Engineer: The target is bacterial ribosomal RNA large subunit methyltransferase H: MKLRLICVGKLAEAWQRQAADEYAGRLQRYFPLEIVELKEEKGGRKGDVSGLLKREGDRILEKVPPQSFLLVLDERGRQFGSEQLAEKLGDEMLHGGRDWCLVIGGPYGLDPRLRQRADQLLSLSKMTFTHQMARIFLLEQLYRSSTILRNEPYHNR

The starting nanobody is: EVQLLESGGGEVQPGGSLRLSCAASGFTISNYVMSWYRQAPGKQREWVSVIFPGPLILYAESVKGRFTISRDNAKNTLYLQMSSLRAEDTAVYYCAKLRADIELSPGAEFLYWGQGTLVTVKP

This is the structural model for those sequences.
Amino acid sequence: MKLRLICVGKLAEAWQRQAADEYAGRLQRYFPLEIVELKEEKGGRKGDVSGLLKREGDRILEKVPPQSFLLVLDERGRQFGSEQLAEKLGDEMLHGGRDWCLVIGGPYGLDPRLRQRADQLLSLSKMTFTHQMARIFLLEQLYRSSTILRNEPYHNR
Amino acid sequence: EVQLLESGGGEVQPGGSLRLSCAASGFTISNYVMSWYRQAPGKQREWVSVIFPGPLILYAESVKGRFTISRDNAKNTLYLQMSSLRAEDTAVYYCAKLRADIELSPGAEFLYWGQGTLVTVKP
């Protein structure tokens, strides 16, 4: 099972980049991982957010592998605890599971087509995260769930 | 409501040590990404250290080996132990809460700041 994480924009702070690299490196011990970082669409603050989201969504959809299980981070998605996410990972592995593609939208939100296409909407919070911090938290949660799945030390119940 | 109260600043000679404290209320410090930032006179605020709820601790290159971030969960307090202090460490030091609470703290921002504590390293 391979993981692809599609995300929009660069991590602005050095510590954000270091944290993402650390958790991505740890996660690769359990699954092949590819992070696809797309450039943000310009001009979103001044105008047609719907048009910007559509263009951004087009670029995201181009990177979603055919036949993948598509998880999209959305504030209205299902909240998983680390143990529940570990159970879901384990179930996919046991049943000849698909590759996973995870999508984090940009600072202006998410193209509705991605929400409609998603096999699972996932929420990290009832509150809005910045897209930059959502990337770090998702990588940490996937790593944490992987340690639970393999019964390795990291997660404290 | 979230509150962060820094203390422990003061004047120190080069090579000296100080311990900064940040008493937190309104949330459980161990559940969140916590950070120290600093702002020298006339400069932009810069990141010093970050501690994640897991065991990940990160330091800015300029303070590695000299500063140690830690927390006391029983006292709900974040610390910055500073040693081998230099003139360029002179700044106001801020405690910050970086991770939004998913389920327990509606309306929290990713970065909530304390009022700061001044550290002066004499020339």

Analyst: All the structures and effects discussed here are predicted by models and remain untested in experiments.

Engineer: Numbering each chain sequentially, what do the binder mutations L56→V, R99→M and E103→T do together?

Analyst: L56 in CDR2 rests on the target's helical A19, E22 and Y23. In CDR3, R99 meets target F137, while E103 has no consistent partner. The combination is expected to reduce affinity sharply. No reliable binding arrangement emerges, and the cause could be any of the three.

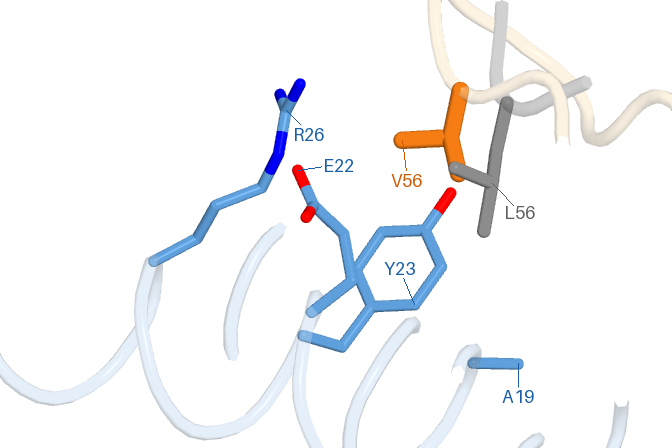
Binder L56→V is shown near target A19, E22, Y23 and R26, with the old side chain gray, the new one orange and target residues blue. Here and below, any dashes link polar atoms that lie close in one sampled model; some don't hold up in repeat predictions, and the text doesn't count them.

Engineer: What about R99→K, D101→G and E103→D, all in CDR3?

Analyst: R99 lies against target F137, D101 grazes target S125, and E103 makes no lasting contact. Expected affinity falls far below that of the reference, still the starting design, and the binder cannot be placed with confidence. Glycine may loosen the loop, or side-chain shape may matter even where charge is preserved.

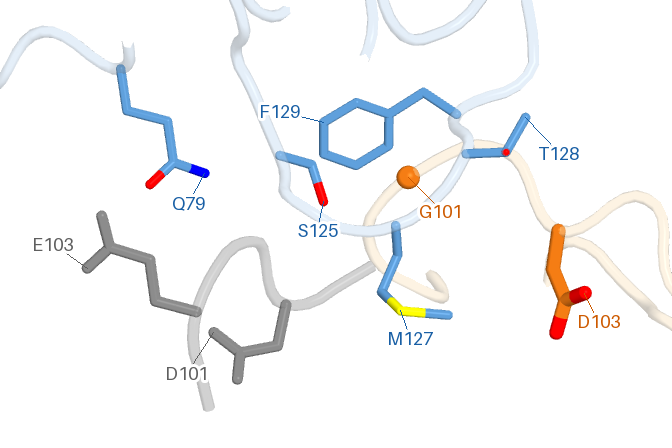
Binder D101→G and E103→D are overlaid on the reference pose near target S125, M127, T128 and F129.

Engineer: And G54→I with L56→V and I102→L?

Analyst: G54 in CDR2 brushes target R144, L56 covers target A19, E22 and Y23, and I102 in CDR3 just reaches target K126. This design is expected to reduce affinity greatly. It yields no dependable complex. Crowding at 54 or lost reach at 56 is plausible, but neither is isolated.

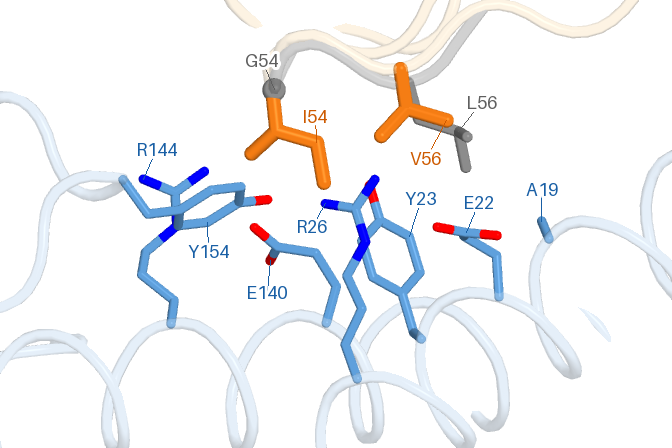
Binder L56→V and G54→I are superimposed on the reference pose beside target A19, E22, Y23 and R144.

Engineer: What happens with F52→A alone?

Analyst: This CDR2 ring sits against target W15, A19 and I136. Removing it leaves expected affinity about the same, so the reference keeps phenylalanine. The binder shifts: its A52, V33 and P53 meet target F137, M133 and F129, respectively, and its Y37 hydrogen-bonds to target E13. Meanwhile, binder P55 leaves target Y154, and binder L56 leaves target A19 and E22. The gains may simply offset the losses.

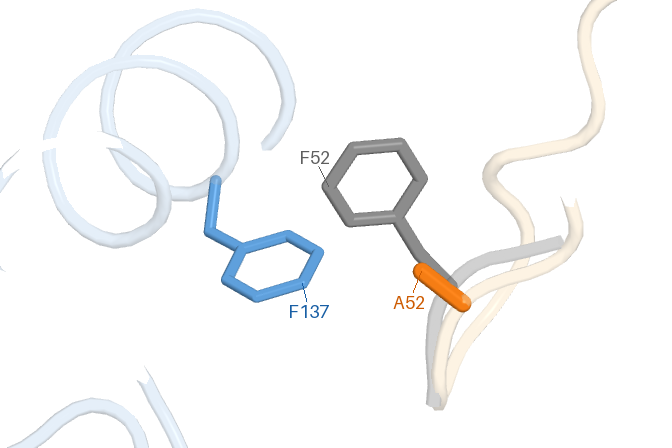
Binder F52→A appears beside target F137, with the old binder laid onto the new pose.

Engineer: How does L58→M fare?

Analyst: L58 in CDR2 leans on the target helix at Q18 and A19. A large reduction in affinity is expected, with no trustworthy pose. Methionine is also hydrophobic, but unbranched and more flexible, which suggests that leucine's shape matters here.

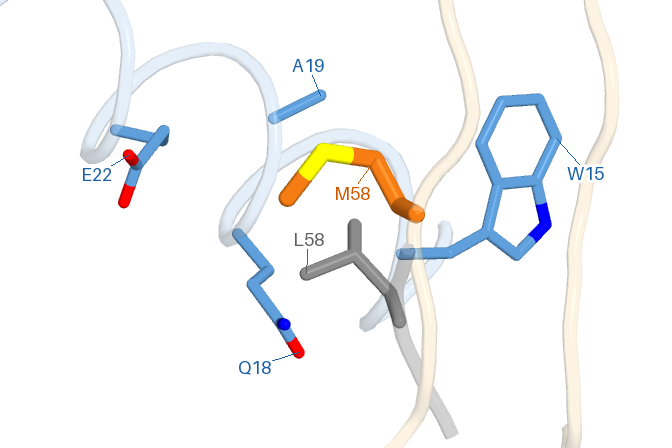
Binder L58→M is shown with target W15, Q18, A19 and E22.

Engineer: What does A100→M do in CDR3?

Analyst: The alanine only skims target F129. Methionine is expected to reduce affinity, although it does pack against F129. That contact doesn't explain the loss; perhaps a long side chain is awkward for this part of the loop.

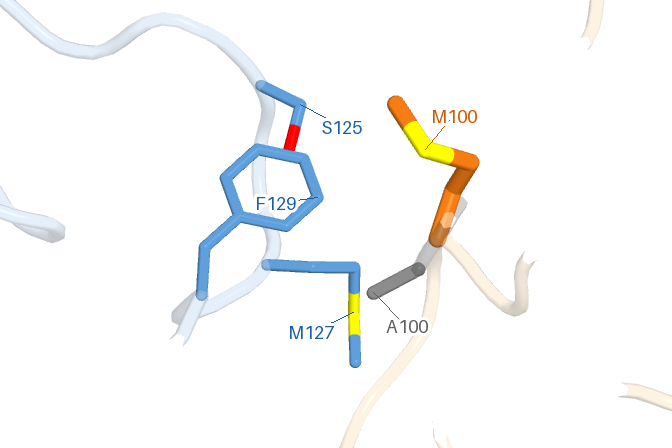
Binder A100→M is drawn near target S125, M127 and F129.

Engineer: Suppose the design combines F52→Y, L56→I and L98→K.

Analyst: F52 contacts target W15, A19 and I136, L56 lies along the target helix around Y23, and L98 in CDR3 touches target W15. Together, the mutations are expected to reduce affinity severely. No convincing complex forms in the prediction. Burying lysine's charge could be costly, though the other changes may contribute.

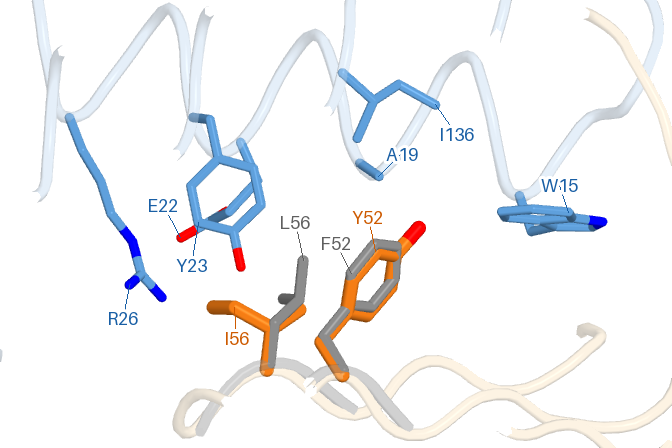
Binder L56→I and F52→Y are overlaid on the reference pose near target W15, A19, Y23 and I136.

Engineer: What about G54→Y, L56→R and E103→R?

Analyst: G54 lightly touches target R144, L56 meets target A19, E22 and Y23, and E103 has no regular partner. Expected affinity drops steeply, and the binder's placement becomes uncertain. Added bulk and positive charge are both possible causes.

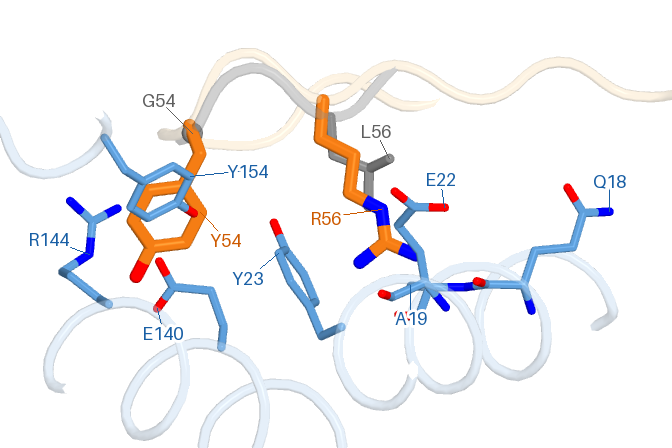
Binder L56→R and G54→Y are laid onto the reference pose beside target A19, E22, Y23, R144 and Y154.

Engineer: And L98→I, D101→F and I102→V in CDR3?

Analyst: L98 rests on target W15, while D101 and I102 make only glancing contact with target S125 and K126, respectively. This design is expected to enhance affinity and becomes the reference, with all three mutations carried forward.

The pose shifts. I98 keeps target W15, F101 meets target M127 and F129, and V102 packs against target T128 and T130. Backbone hydrogen bonds join binder V102 to target T128 and binder A100 to target T130, and binder E103 reaches target M127. Closer pairing of CDR3 with this target loop may explain the gain, but no single mutation can take the credit.

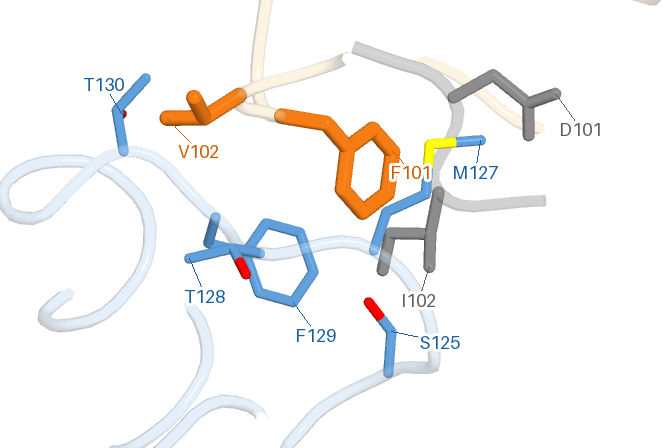
Binder I102→V and D101→F appear with target M127, T128, F129 and T130, with the old binder laid onto the new pose.

Engineer: On that reference, what does L56→R do alone?

Analyst: It replaces the leucine lying on target A19, E22 and Y23, and is expected to reduce affinity drastically. There is no credible pose. Although arginine could in principle pair with target E22, this helical patch seems to prefer nonpolar packing.

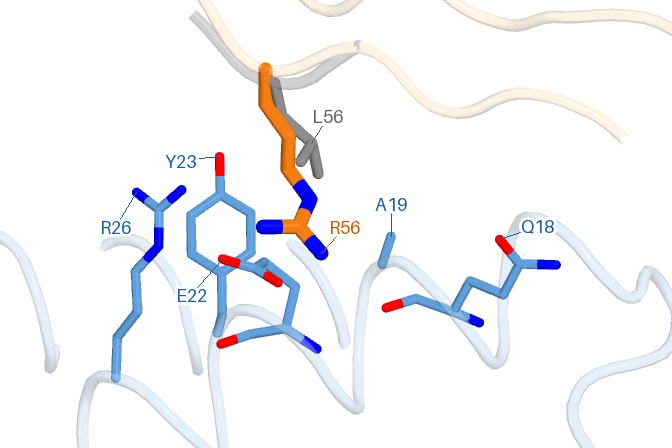
Binder L56→R is superimposed on the reference pose near target A19, E22, Y23 and R26.

Engineer: How about A100→R, F101→P and V102→F?

Analyst: A100 touches target F129 and M133 and bonds to the backbone of target T130. F101 covers target M127 and F129, while V102 contacts target T128 and T130, with a backbone bond to the former. A major reduction in affinity is expected, and no binding mode is clear. Proline restricts the backbone and lacks an amide hydrogen, and its neighbors become bulky, so any of them might disrupt the loop pairing.

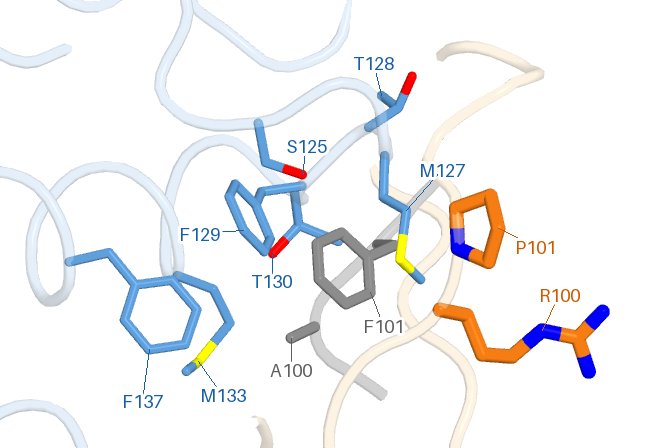
Binder F101→P and A100→R are shown with target M127, T128, F129, T130 and M133.

Engineer: What follows from I98→V?

Analyst: I98 sits against target W15. Trimming it by one carbon is expected to enhance affinity, and V98 joins the reference. Valine keeps that contact and adds target M133. Binder Y32 gains target M127, binder F110 gains target W15, and binder Y37 hydrogen-bonds to target E13.

However, the backbone bonds from binder A100 to target T130 and binder V102 to target T128 disappear, as does binder F101's contact with target M127. The smaller side chain may let the surface settle around W15 well enough to outweigh those losses.

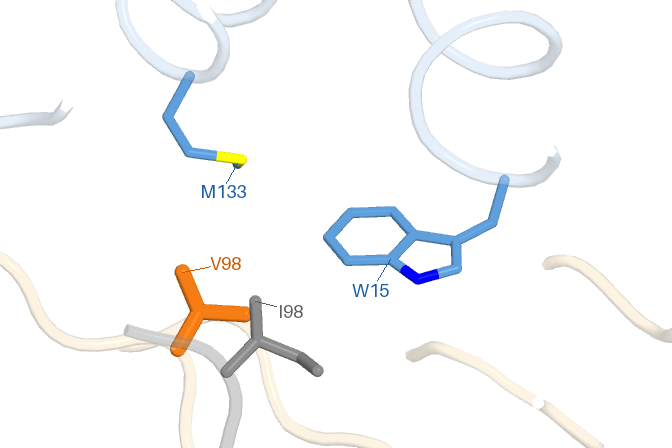
Binder I98→V is drawn with target W15 and M133.

Engineer: And V33→D in CDR1?

Analyst: V33 nestles against target W15 and F137. Aspartate is expected to reduce affinity heavily, leaving no well-defined complex. A carboxylate beside those rings would probably give up water without finding a compensating partner.

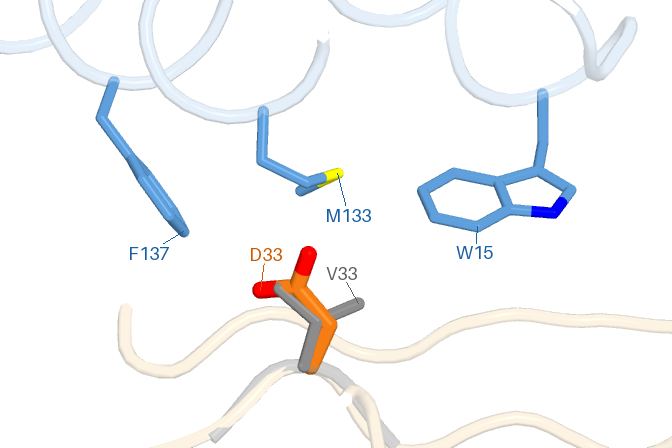
Binder V33→D is overlaid on the reference pose near target W15, M133 and F137.

Engineer: What about F101→D, which restores the starting residue?

Analyst: In the reference, F101 makes a backbone hydrogen bond with target T128. The reversal is expected to enhance affinity, so the reference now carries D101. That bond persists, binder V102 regains its backbone bond to target T128, binder S105 forms one with target P107, and binder F110 meets target Q16. Position 101 now seems to work through its backbone, so the ring may be dispensable and a polar side chain better suited.

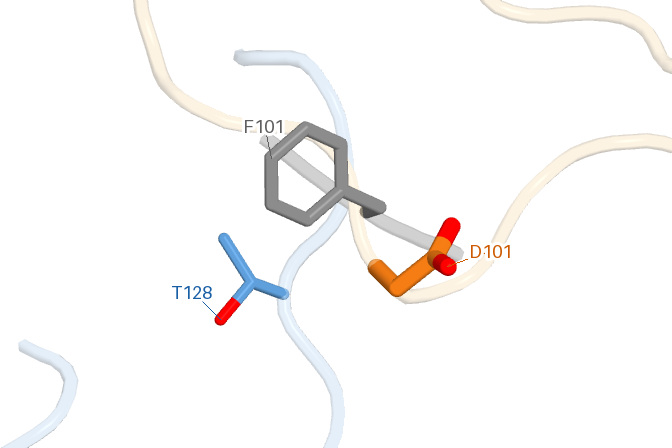
Binder F101→D is shown beside target T128.

Engineer: How does V50→Q compare?

Analyst: V50 in CDR2 presses on target W15. Expected affinity is much reduced, and the prediction offers no secure placement. Glutamine is longer and polar, probably a poor match for the hydrophobic surroundings of that tryptophan.

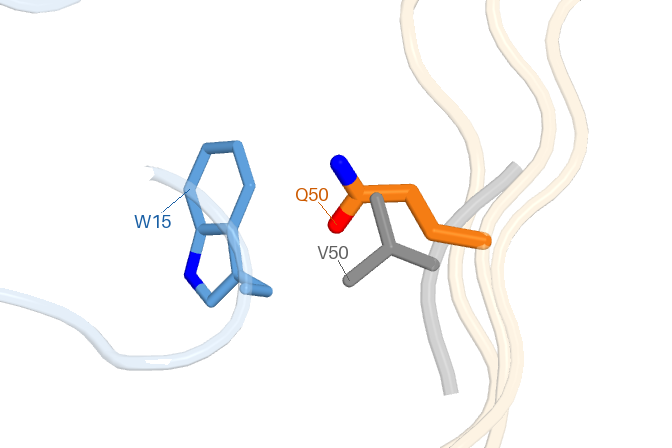
Binder V50→Q appears next to target W15.

Engineer: And L58→V?

Analyst: L58 now spans target W15, Q18 and A19. Shortening it is expected to reduce affinity greatly. Valine retains only A19, and the pose moves. Binder F52 gains target M133 and F137, and binder P55 trades target Y154 for R144. Binder V33 loses target F137, and binder Y37 loses its bond to target E13. Since methionine also fares poorly, this position seems to need both leucine's reach and its branching.

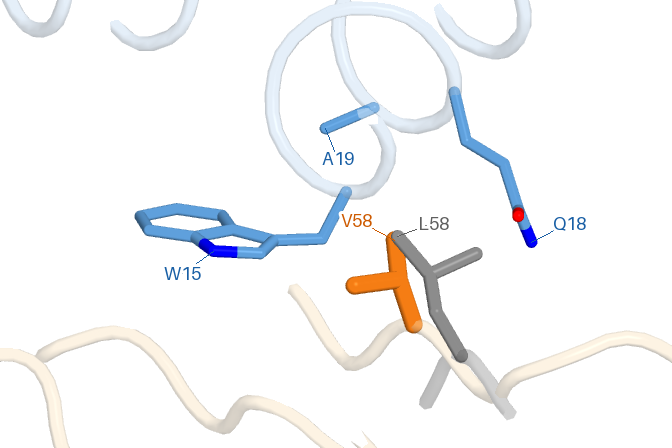
Binder L58→V is drawn with target W15, Q18 and A19.

Engineer: Which design is best overall?

Analyst: The one whose net mutations are L98→V and I102→V, together expected to enhance affinity greatly over the start, with a confidently modelled interface: EVQLLESGGGEVQPGGSLRLSCAASGFTISNYVMSWYRQAPGKQREWVSVIFPGPLILYAESVKGRFTISRDNAKNTLYLQMSSLRAEDTAVYYCAKVRADVELSPGAEFLYWGQGTLVTVKP

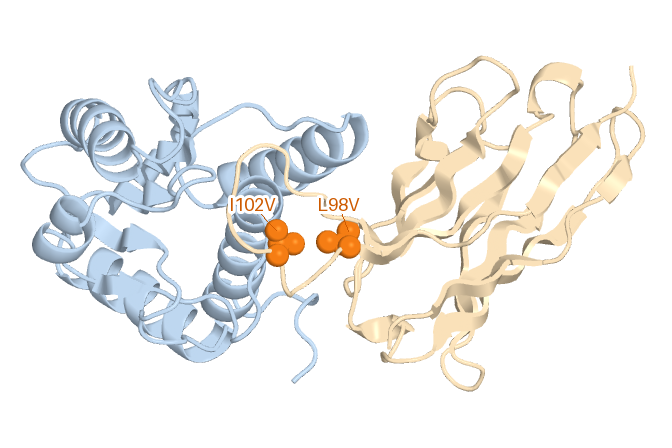
The whole final complex shows the target in pale blue and the binder in pale orange, with side chains that differ from the start as orange spheres.

Engineer: So what does this target want from a binder?

Analyst: The predictions favor a largely hydrophobic cradle for target W15, built from binder V33, W47, V50, F52, L58, V98 and F110, with framework Y37 hydrogen-bonding to target E13 and W15. Valine is preferred over isoleucine at binder 98, and leucines at 56 and 58 suit the helix around target A19. Binder F52 is more negotiable, as alanine is tolerated in a shifted pose.

They also favor CDR3 lying along the target's loops, with the backbones of binder A100, D101 and V102 bonding to target T128, and that of binder S105 to target P107. Alanine suits 100 and aspartate suits 101, while valine at 102 is supported only in combination.

They argue against aspartate at binder 33, glutamine at 50, arginine at 56, a shorter or unbranched side chain at 58, and bulk at 100. What they favor is a close nonpolar fit around target W15, alongside backbone pairing with the nearby loop.